# Mutating a nanobody against a PUA domain-containing protein

The starting design is a 118-residue nanobody aimed at a PUA domain-containing protein from Nitrososphaerota.

Target: MKFHRLSKSDLRRVCEEFAGLGVGSRVKEGAVLEDEGARLYWLDGLILAQEGGLRFPALDEQANATLLRSMPSLVVDMGAVAKIAGGADVMGPGVVKVRGNFGAGNLVVVRDERHDRALAICRALVDSGSIQPRSRGRVAENIHHPGDRVWRLMERLRELLS

Starting nanobody: EVQLQESGGGLVQAGGSLRLSCAASGSLGEFYIMGWYRQAPGKQREVVAVINSFGSTNYVDSVKGRFTISRDNAKNTVYLQMNSLKPEDTAVYYCNVRDAFNPSNEEWGKGTLVTVSS

Co-folded model of the target and the binder:
Amino acid sequence: MKFHRLSKSDLRRVCEEFAGLGVGSRVKEGAVLEDEGARLYWLDGLILAQEGGLRFPALDEQANATLLRSMPSLVVDMGAVAKIAGGADVMGPGVVKVRGNFGAGNLVVVRDERHDRALAICRALVDSGSIQPRSRGRVAENIHHPGDRVWRLMERLRELLS
Amino acid sequence: EVQLQESGGGLVQAGGSLRLSCAASGSLGEFYIMGWYRQAPGKQREVVAVINSFGSTNYVDSVKGRFTISRDNAKNTVYLQMNSLKPEDTAVYYCNVRDAFNPSNEEWGKGTLVTVSS
Repeated sequence: MKFHRLSKSDLRRVCEEFAGLGVGSRVKEGAVLEDEGARLYWLDGLILAQEGGLRFPALDEQANATLLRSMPSLVVDMGAVAKIAGGADVMGPGVVKVRGNFGAGNLVVVRDERHDRALAICRALVDSGSIQPRSRGRVAENIHHPGDRVWRLMERLRELLS
Repeated sequence: EVQLQESGGGLVQAGGSLRLSCAASGSLGEFYIMGWYRQAPGKQREVVAVINSFGSTNYVDSVKGRFTISRDNAKNTVYLQMNSLKPEDTAVYYCNVRDAFNPSNEEWGKGTLVTVSS
């Protein structure tokens, strides 16, 4: 495990790497936790992850509220909630609504239809326009869910920053 | 309010096994993470394994393949099966529960001591 505050030059580099998620260049301070082949960054209150060549926000509604709400989303029926929050990929029959536009490879937030909670961060496998209520097959790959490695490291990061 | 009670700690020789239990009383809500943490003398508390309310599990690398976390929904109890124990597994083991989307809303057990002799 390695934890440290970012230098000004490293902070600029990291903000550029996360610019696709809307991270600005005016971030004043940052930190990184590196462990178990993953990196978690704290950037002026945002919590961001890098794992398996992917960069994505952690599921922290308090820290990342604006960021998560700005992302496109897949709304799933209540029957799909348990599987997706448990790490399963998103299947087309479970999708009840698509919010926003995205292509294959883009990140999406999966939300439940009742409470609009962020259940998972997924990578789309198909374009948003091709997802229909009766579509078959896998439409998004689950890359981050509550209780996974990134979630555990998020908890550790918060402890180290306090 | 939720209260947690650990049991199953003790003294065991290296290579042995123990099973820890954590019984939760009260309402756990819909989205929660339960887990086992440990603190060795002079060290910071560290995560060992977690399980979410839908059965997804995750382990720290040092225990993968040796420890198994599981849940009995009927008894509202979480278990940690610890096999192939090593002296470095010696610690006080704590159970924790927290809201998956508001982790500051959490409860801790009082801990159970596990001692692994060489």

Numbering runs sequentially along each chain rather than following an antibody scheme. All structures and binding outcomes here are computed, not measured.

The nanobody sits across target helices and loops. In CDR1, Phe31 rests against target Val81 and Arg117, and Ile33 against target Pro146 and Trp151. CDR2 reaches from target Ala82 and Gly86 to Arg152, with Asn52 hydrogen-bonding to the backbone of target Ala85 and Pro146. In CDR3, Arg98 forms a salt bridge with target Glu155, while Phe101 lies on target Arg117, Leu119 and Pro146.

Every mutation is in the nanobody, and each mutant is built from and compared with the best design so far.

## Phe54Arg and Asn58Gln

With arginine in place of Phe54 and glutamine in place of Asn58, predicted affinity is badly compromised. Phe54 originally covers target Ala82 and Ala85, and Asn58 hydrogen-bonds to target Arg152. The mutant has no reliable placement. Either charge beside the alanines or a longer amide could be responsible.

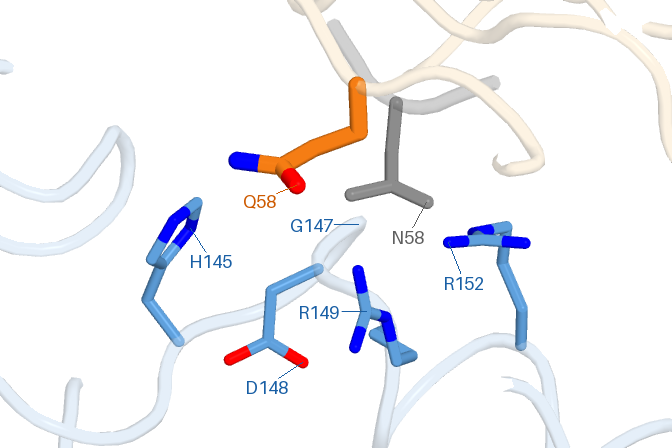
Asn58Gln near target Asp148, Arg149 and Arg152, with the old side chain gray, the new one orange and target residues blue. The close-ups each come from a single predicted structure, whose polar contacts are dashed; only those that persist from model to model count as bonds in the text.

## Asn58Lys

Lysine in place of Asn58 is, in a word, worse for predicted binding, and by a wide margin. Asparagine fits against target Asp148 and Arg149, whereas the mutant's position is uncertain. Lysine cannot accept a hydrogen bond from target Arg152, and the two arginines probably repel it.

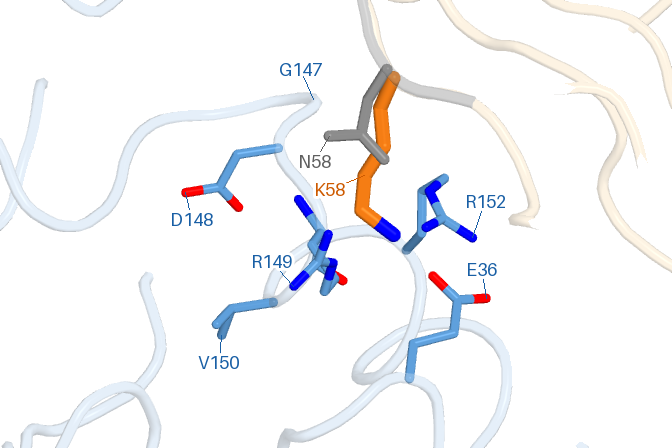
Asn58Lys, laid onto the earlier design's pose, near target Asp148, Arg149 and Arg152.

## Glu30Asp, Arg98Phe and Ala100Trp

Aspartate in place of Glu30, phenylalanine in place of Arg98 and tryptophan in place of Ala100 sharply lower predicted affinity. No dependable complex emerges. Glu30 has no lasting contact to lose, but phenylalanine cannot keep the salt bridge to target Glu155. Tryptophan may also crowd target Pro146 and Trp151, which alanine only grazes.

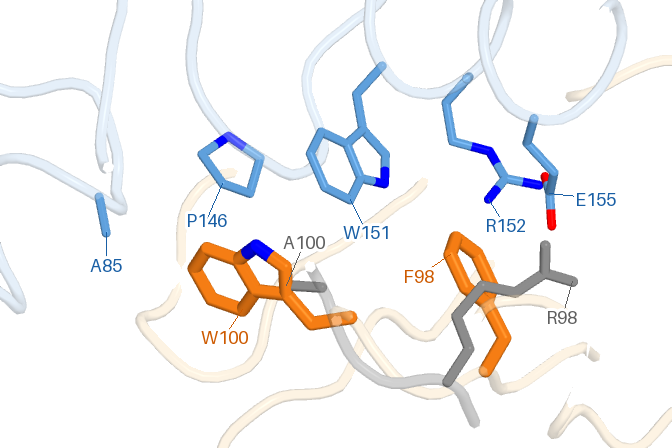
Ala100Trp and Arg98Phe near target Pro146, Trp151 and Glu155.

## Ser56Asn

With asparagine in place of Ser56, the binder is expected to underperform the best design so far. Serine hydrogen-bonds to target His145 and the backbone of target Gly86. The mutant docks uncertainly, perhaps because the larger amide fits poorly so close to the target's backbone.

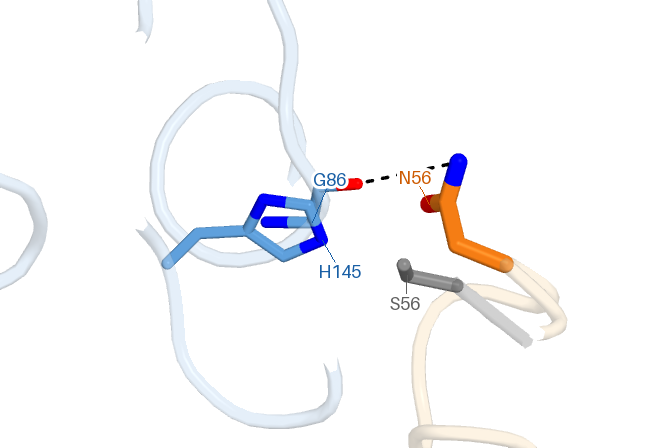
Ser56Asn beside target Gly86 and His145.

## Phe31Val, Ser56Gly and Phe101Ile

Valine in place of Phe31, glycine in place of Ser56 and isoleucine in place of Phe101 have a strongly unfavorable predicted effect. Both rings touching target Arg117 disappear, along with the side chain against target Gly86. The model cannot place this mutant convincingly, and the three losses cannot be separated.

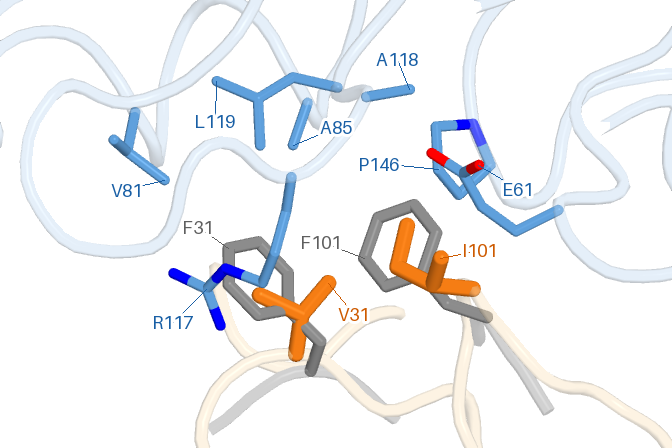
Phe101Ile and Phe31Val near target Val81, Arg117, Leu119 and Pro146.

## Phe54Tyr

With tyrosine in place of Phe54, predicted binding is roughly maintained. The ring keeps target Ala82 but loses Ala85, while the binder's Pro103 gains contact with target Trp151. The hydroxyl appears to add nothing, and the starting design stays.

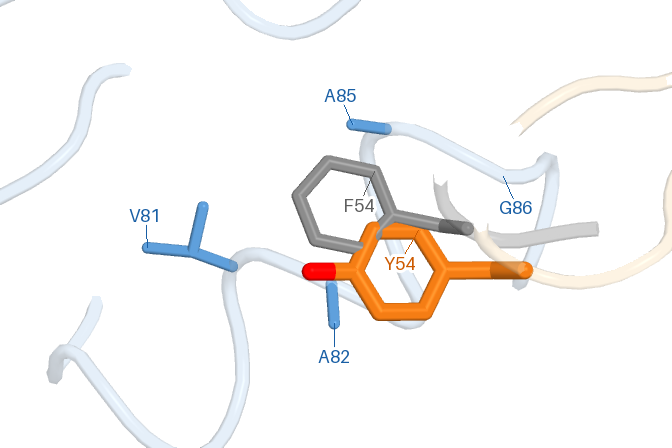
Phe54Tyr beside target Ala82 and Ala85.

## Val50Thr and Phe101Ile

Threonine in place of Val50 and isoleucine in place of Phe101 severely compromise predicted affinity, leaving the binding geometry unresolved. Threonine puts a hydroxyl where valine meets target Gly147 and Arg152. Isoleucine may not span target Arg117, Leu119 and Pro146 as the ring does. Either could explain the drop.

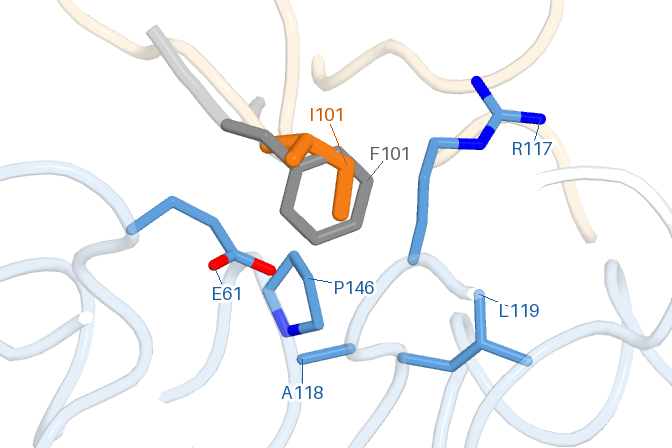
Phe101Ile near target Arg117, Leu119 and Pro146.

## Phe31Trp, Phe54Tyr and Asn58Leu

The prediction for tryptophan in place of Phe31, tyrosine in place of Phe54 and leucine in place of Asn58 is far worse. No trustworthy pose results. Tyrosine alone is neutral, so suspicion falls on extra bulk by target Val81 or on leucine's inability to hydrogen-bond with target Arg152.

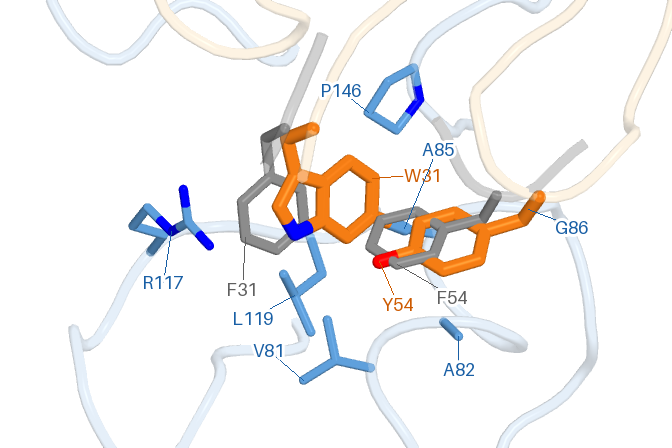
Phe31Trp and Phe54Tyr near target Val81, Ala82, Ala85 and Arg117.

## Val50Trp

Tryptophan in place of Val50 lowers predicted affinity steeply. Valine nestles against target Gly147 and Arg152, but the mutant finds no clear fit. An indole probably needs more room than this spot offers.

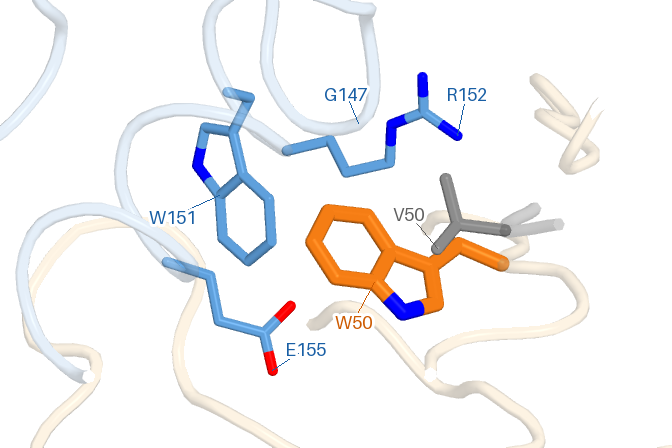
Val50Trp near target Gly147, Trp151 and Arg152.

## Phe31Asn, Phe101Gly and Asn102Lys

With asparagine in place of Phe31, glycine in place of Phe101 and lysine in place of Asn102, the binder should fall far behind, according to the prediction. Its placement becomes doubtful. Asn102 has no consistent contact, so stripping the two rings from around target Arg117 is the likelier cause.

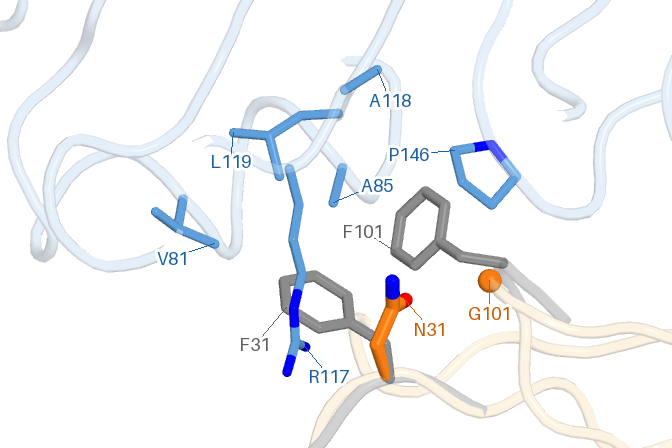
Phe101Gly and Phe31Asn, laid onto the earlier design's pose, near target Val81, Arg117 and Leu119.

## Ile33Leu, Asn58Ser and Pro103Tyr

Leucine in place of Ile33, serine in place of Asn58 and tyrosine in place of Pro103 are computed to be very unfavorable. The complex is poorly defined. Leucine reshapes the surface facing target Pro146 and Trp151, serine may not reach target Arg152, and tyrosine adds bulk where proline brushes target Arg158. None is tested alone.

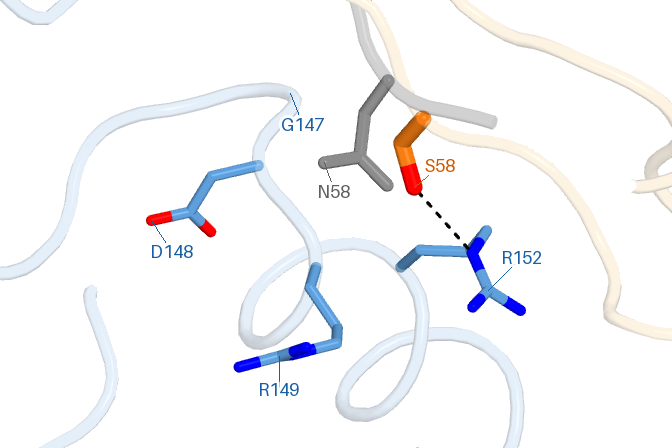
Asn58Ser near target Asp148, Arg149 and Arg152.

## Ser56Pro

With proline in place of Ser56, predicted binding is enhanced. Proline keeps the contact with target Gly86 but gives up both hydrogen bonds. Elsewhere, Asn58 loses touch with target Arg149, and the binder's Glu106 approaches the like-charged target Glu155. These contacts do not explain the gain, though a compact ring may stiffen CDR2 where asparagine cannot. Pro56 is carried forward.

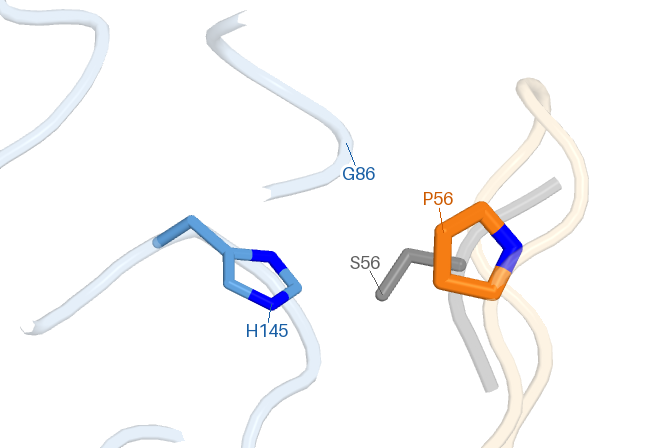
Ser56Pro beside target Gly86 and His145.

## Asn52Phe, Phe54His and Pro103Gln

Phenylalanine in place of Asn52, histidine in place of Phe54 and glutamine in place of Pro103 leave predicted affinity heavily compromised. The mutant cannot be docked with confidence. Phenylalanine cannot make Asn52's hydrogen bonds to the backbone of target Ala85 and Pro146, a plausible cause. However, the residues touching target Ala82 and Trp151 change too.

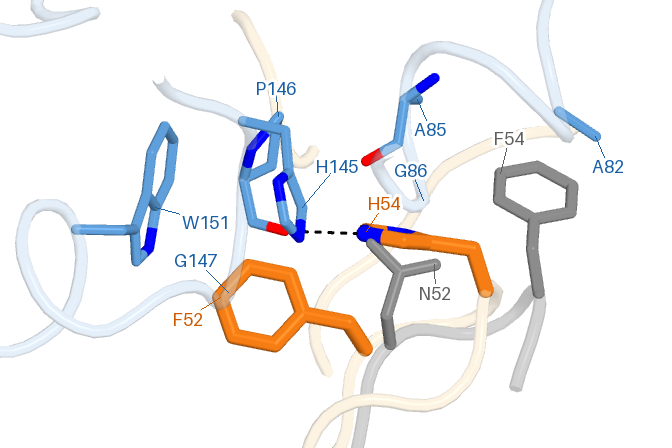
Asn52Phe and Phe54His near target Ala82, Ala85 and Pro146.

## Arg98Lys

Lysine in place of Arg98 is better for predicted binding. In the Pro56 design, arginine lies against target Glu155 and pairs with its charge. Lysine keeps that salt bridge and settles against target Trp151, suggesting that its slimmer chain serves both partners well. Lys98 is kept.

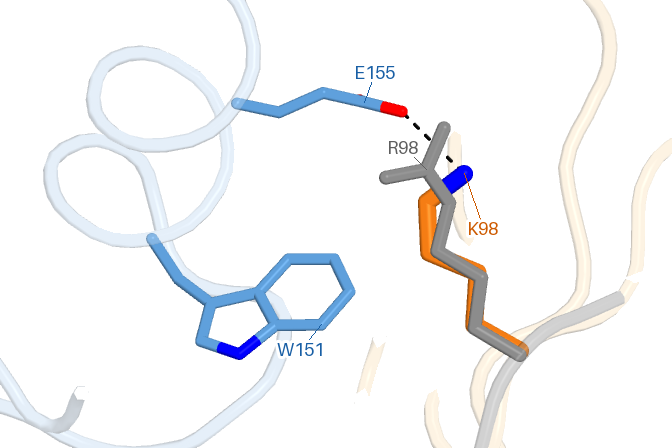
Arg98Lys beside target Trp151 and Glu155.

## Phe31Trp, Tyr59Glu and Lys98Leu

Tryptophan in place of Phe31, glutamate in place of Tyr59 and leucine in place of Lys98 greatly lower predicted affinity. No credible arrangement is found. Leucine forfeits the salt bridge to target Glu155, glutamate may repel target Glu36, and tryptophan may crowd target Val81 and Arg117. Their shares are unknown.

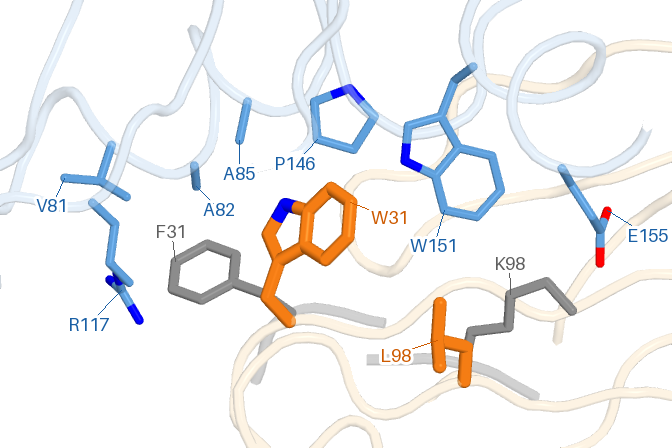
Phe31Trp and Lys98Leu, laid onto the earlier design's pose, near target Val81, Arg117, Trp151 and Glu155.

## Phe31Thr and Phe54Gly

With threonine in place of Phe31 and glycine in place of Phe54, the binder is expected to outbind the best design so far. Threonine only skims target Val81, Ala82 and Arg117, and glycine loses the ring's contact with Ala82. The binder's Asp61 now touches target Glu36, but the contacts offer no clear explanation.

Both mutations are kept. Since these rings are dispensable here, losing Phe101 becomes the stronger suspect in the earlier mutants that replace both Phe31 and Phe101.

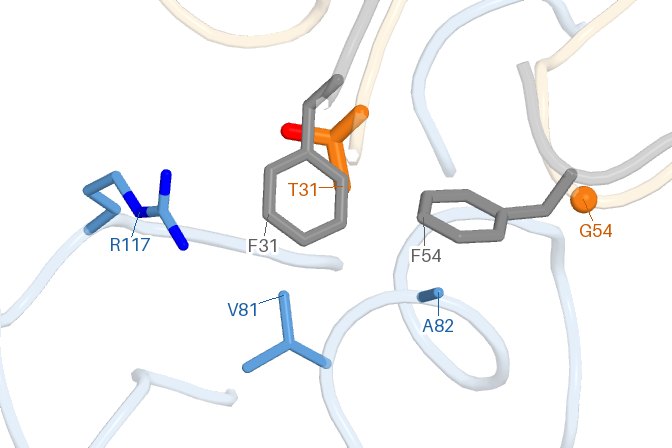
Phe31Thr and Phe54Gly near target Val81, Ala82 and Arg117.

## Pro103Ala

Alanine in place of Pro103 has an unfavorable predicted effect. A faint contact with target Trp151 gives way to a faint one with target Arg158. With so little contact at stake, proline may matter mainly for shaping CDR3, and it stays.

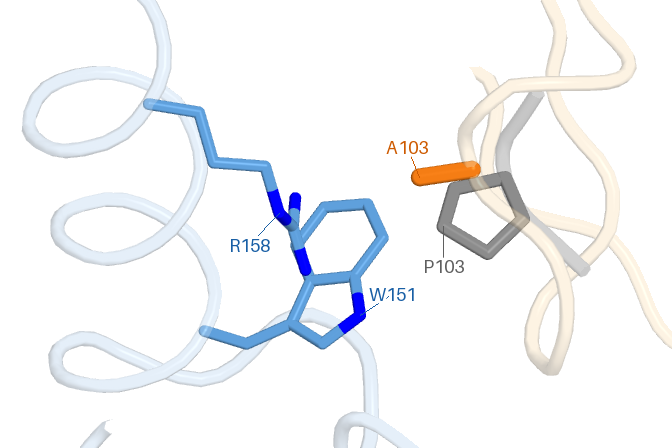
Pro103Ala near target Trp151 and Arg158.

## Leu28Ile, Tyr59Ile and Asn105Arg

With isoleucine in place of Leu28, isoleucine in place of Tyr59 and arginine in place of Asn105, predicted binding is enhanced. Positions 28 and 105 make no lasting target contact before or after. Position 59 stops brushing target Glu36 and still grazes target Arg152. The benefit may be indirect and cannot be assigned to one mutation. All three are kept.

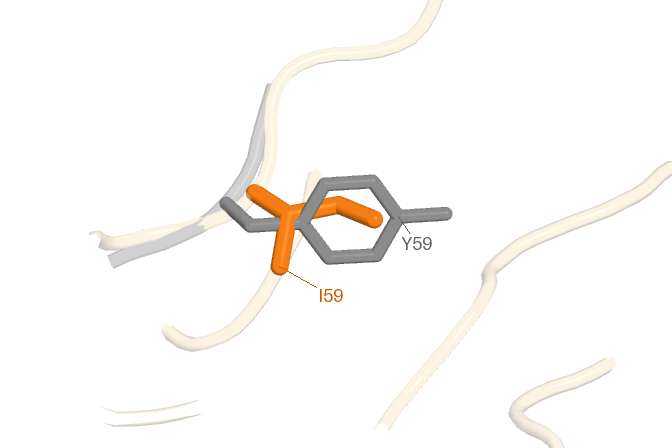
Tyr59Ile, with no target residue close enough to be drawn.

## The resulting design

This last mutant is the overall best, carrying Ile28, Thr31, Gly54, Pro56, Ile59, Lys98 and Arg105. It is predicted to bind far better than the start, through a confidently modelled interface.

Final nanobody: EVQLQESGGGLVQAGGSLRLSCAASGSIGETYIMGWYRQAPGKQREVVAVINSGGPTNIVDSVKGRFTISRDNAKNTVYLQMNSLKPEDTAVYYCNVKDAFNPSREEWGKGTLVTVSS

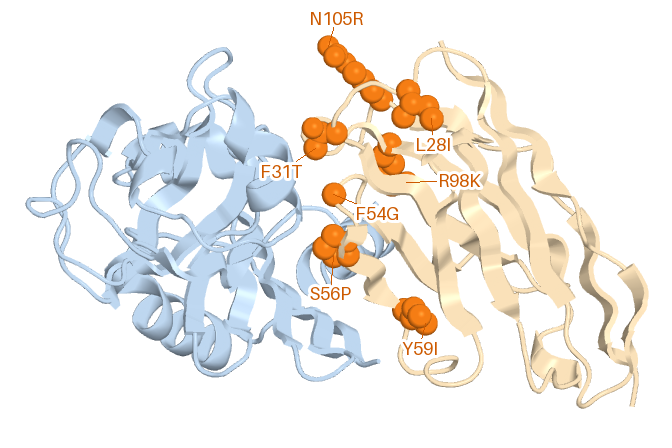
The whole final complex, with the target pale blue, the binder pale orange and side chains that differ from the start as orange spheres.

## What this target wants

The predictions favor nonpolar contact around target Pro146, Gly147 and Trp151, supplied by the binder's Ile33, Val50, Ala100 and Pro103. Phe101 extends it across target Val81, Ala85, Arg117 and Leu119, though its importance is inferred only from combined mutations.

Polar partners surround this patch. Asn52 hydrogen-bonds to the target's backbone, Asn58 to target Arg152 and framework Tyr37 to target Glu155. Position 98 suits a positive side chain paired with Glu155, preferably lysine. Proline is favored at 56, against target Gly86, and positions 31 and 54 do well when small together.

The predictions argue against tryptophan at 50, asparagine at 56, lysine at 58 and alanine at 103, each tested alone. Less directly, they discourage giving up Asn52, the ring at 101 or the charge at 98.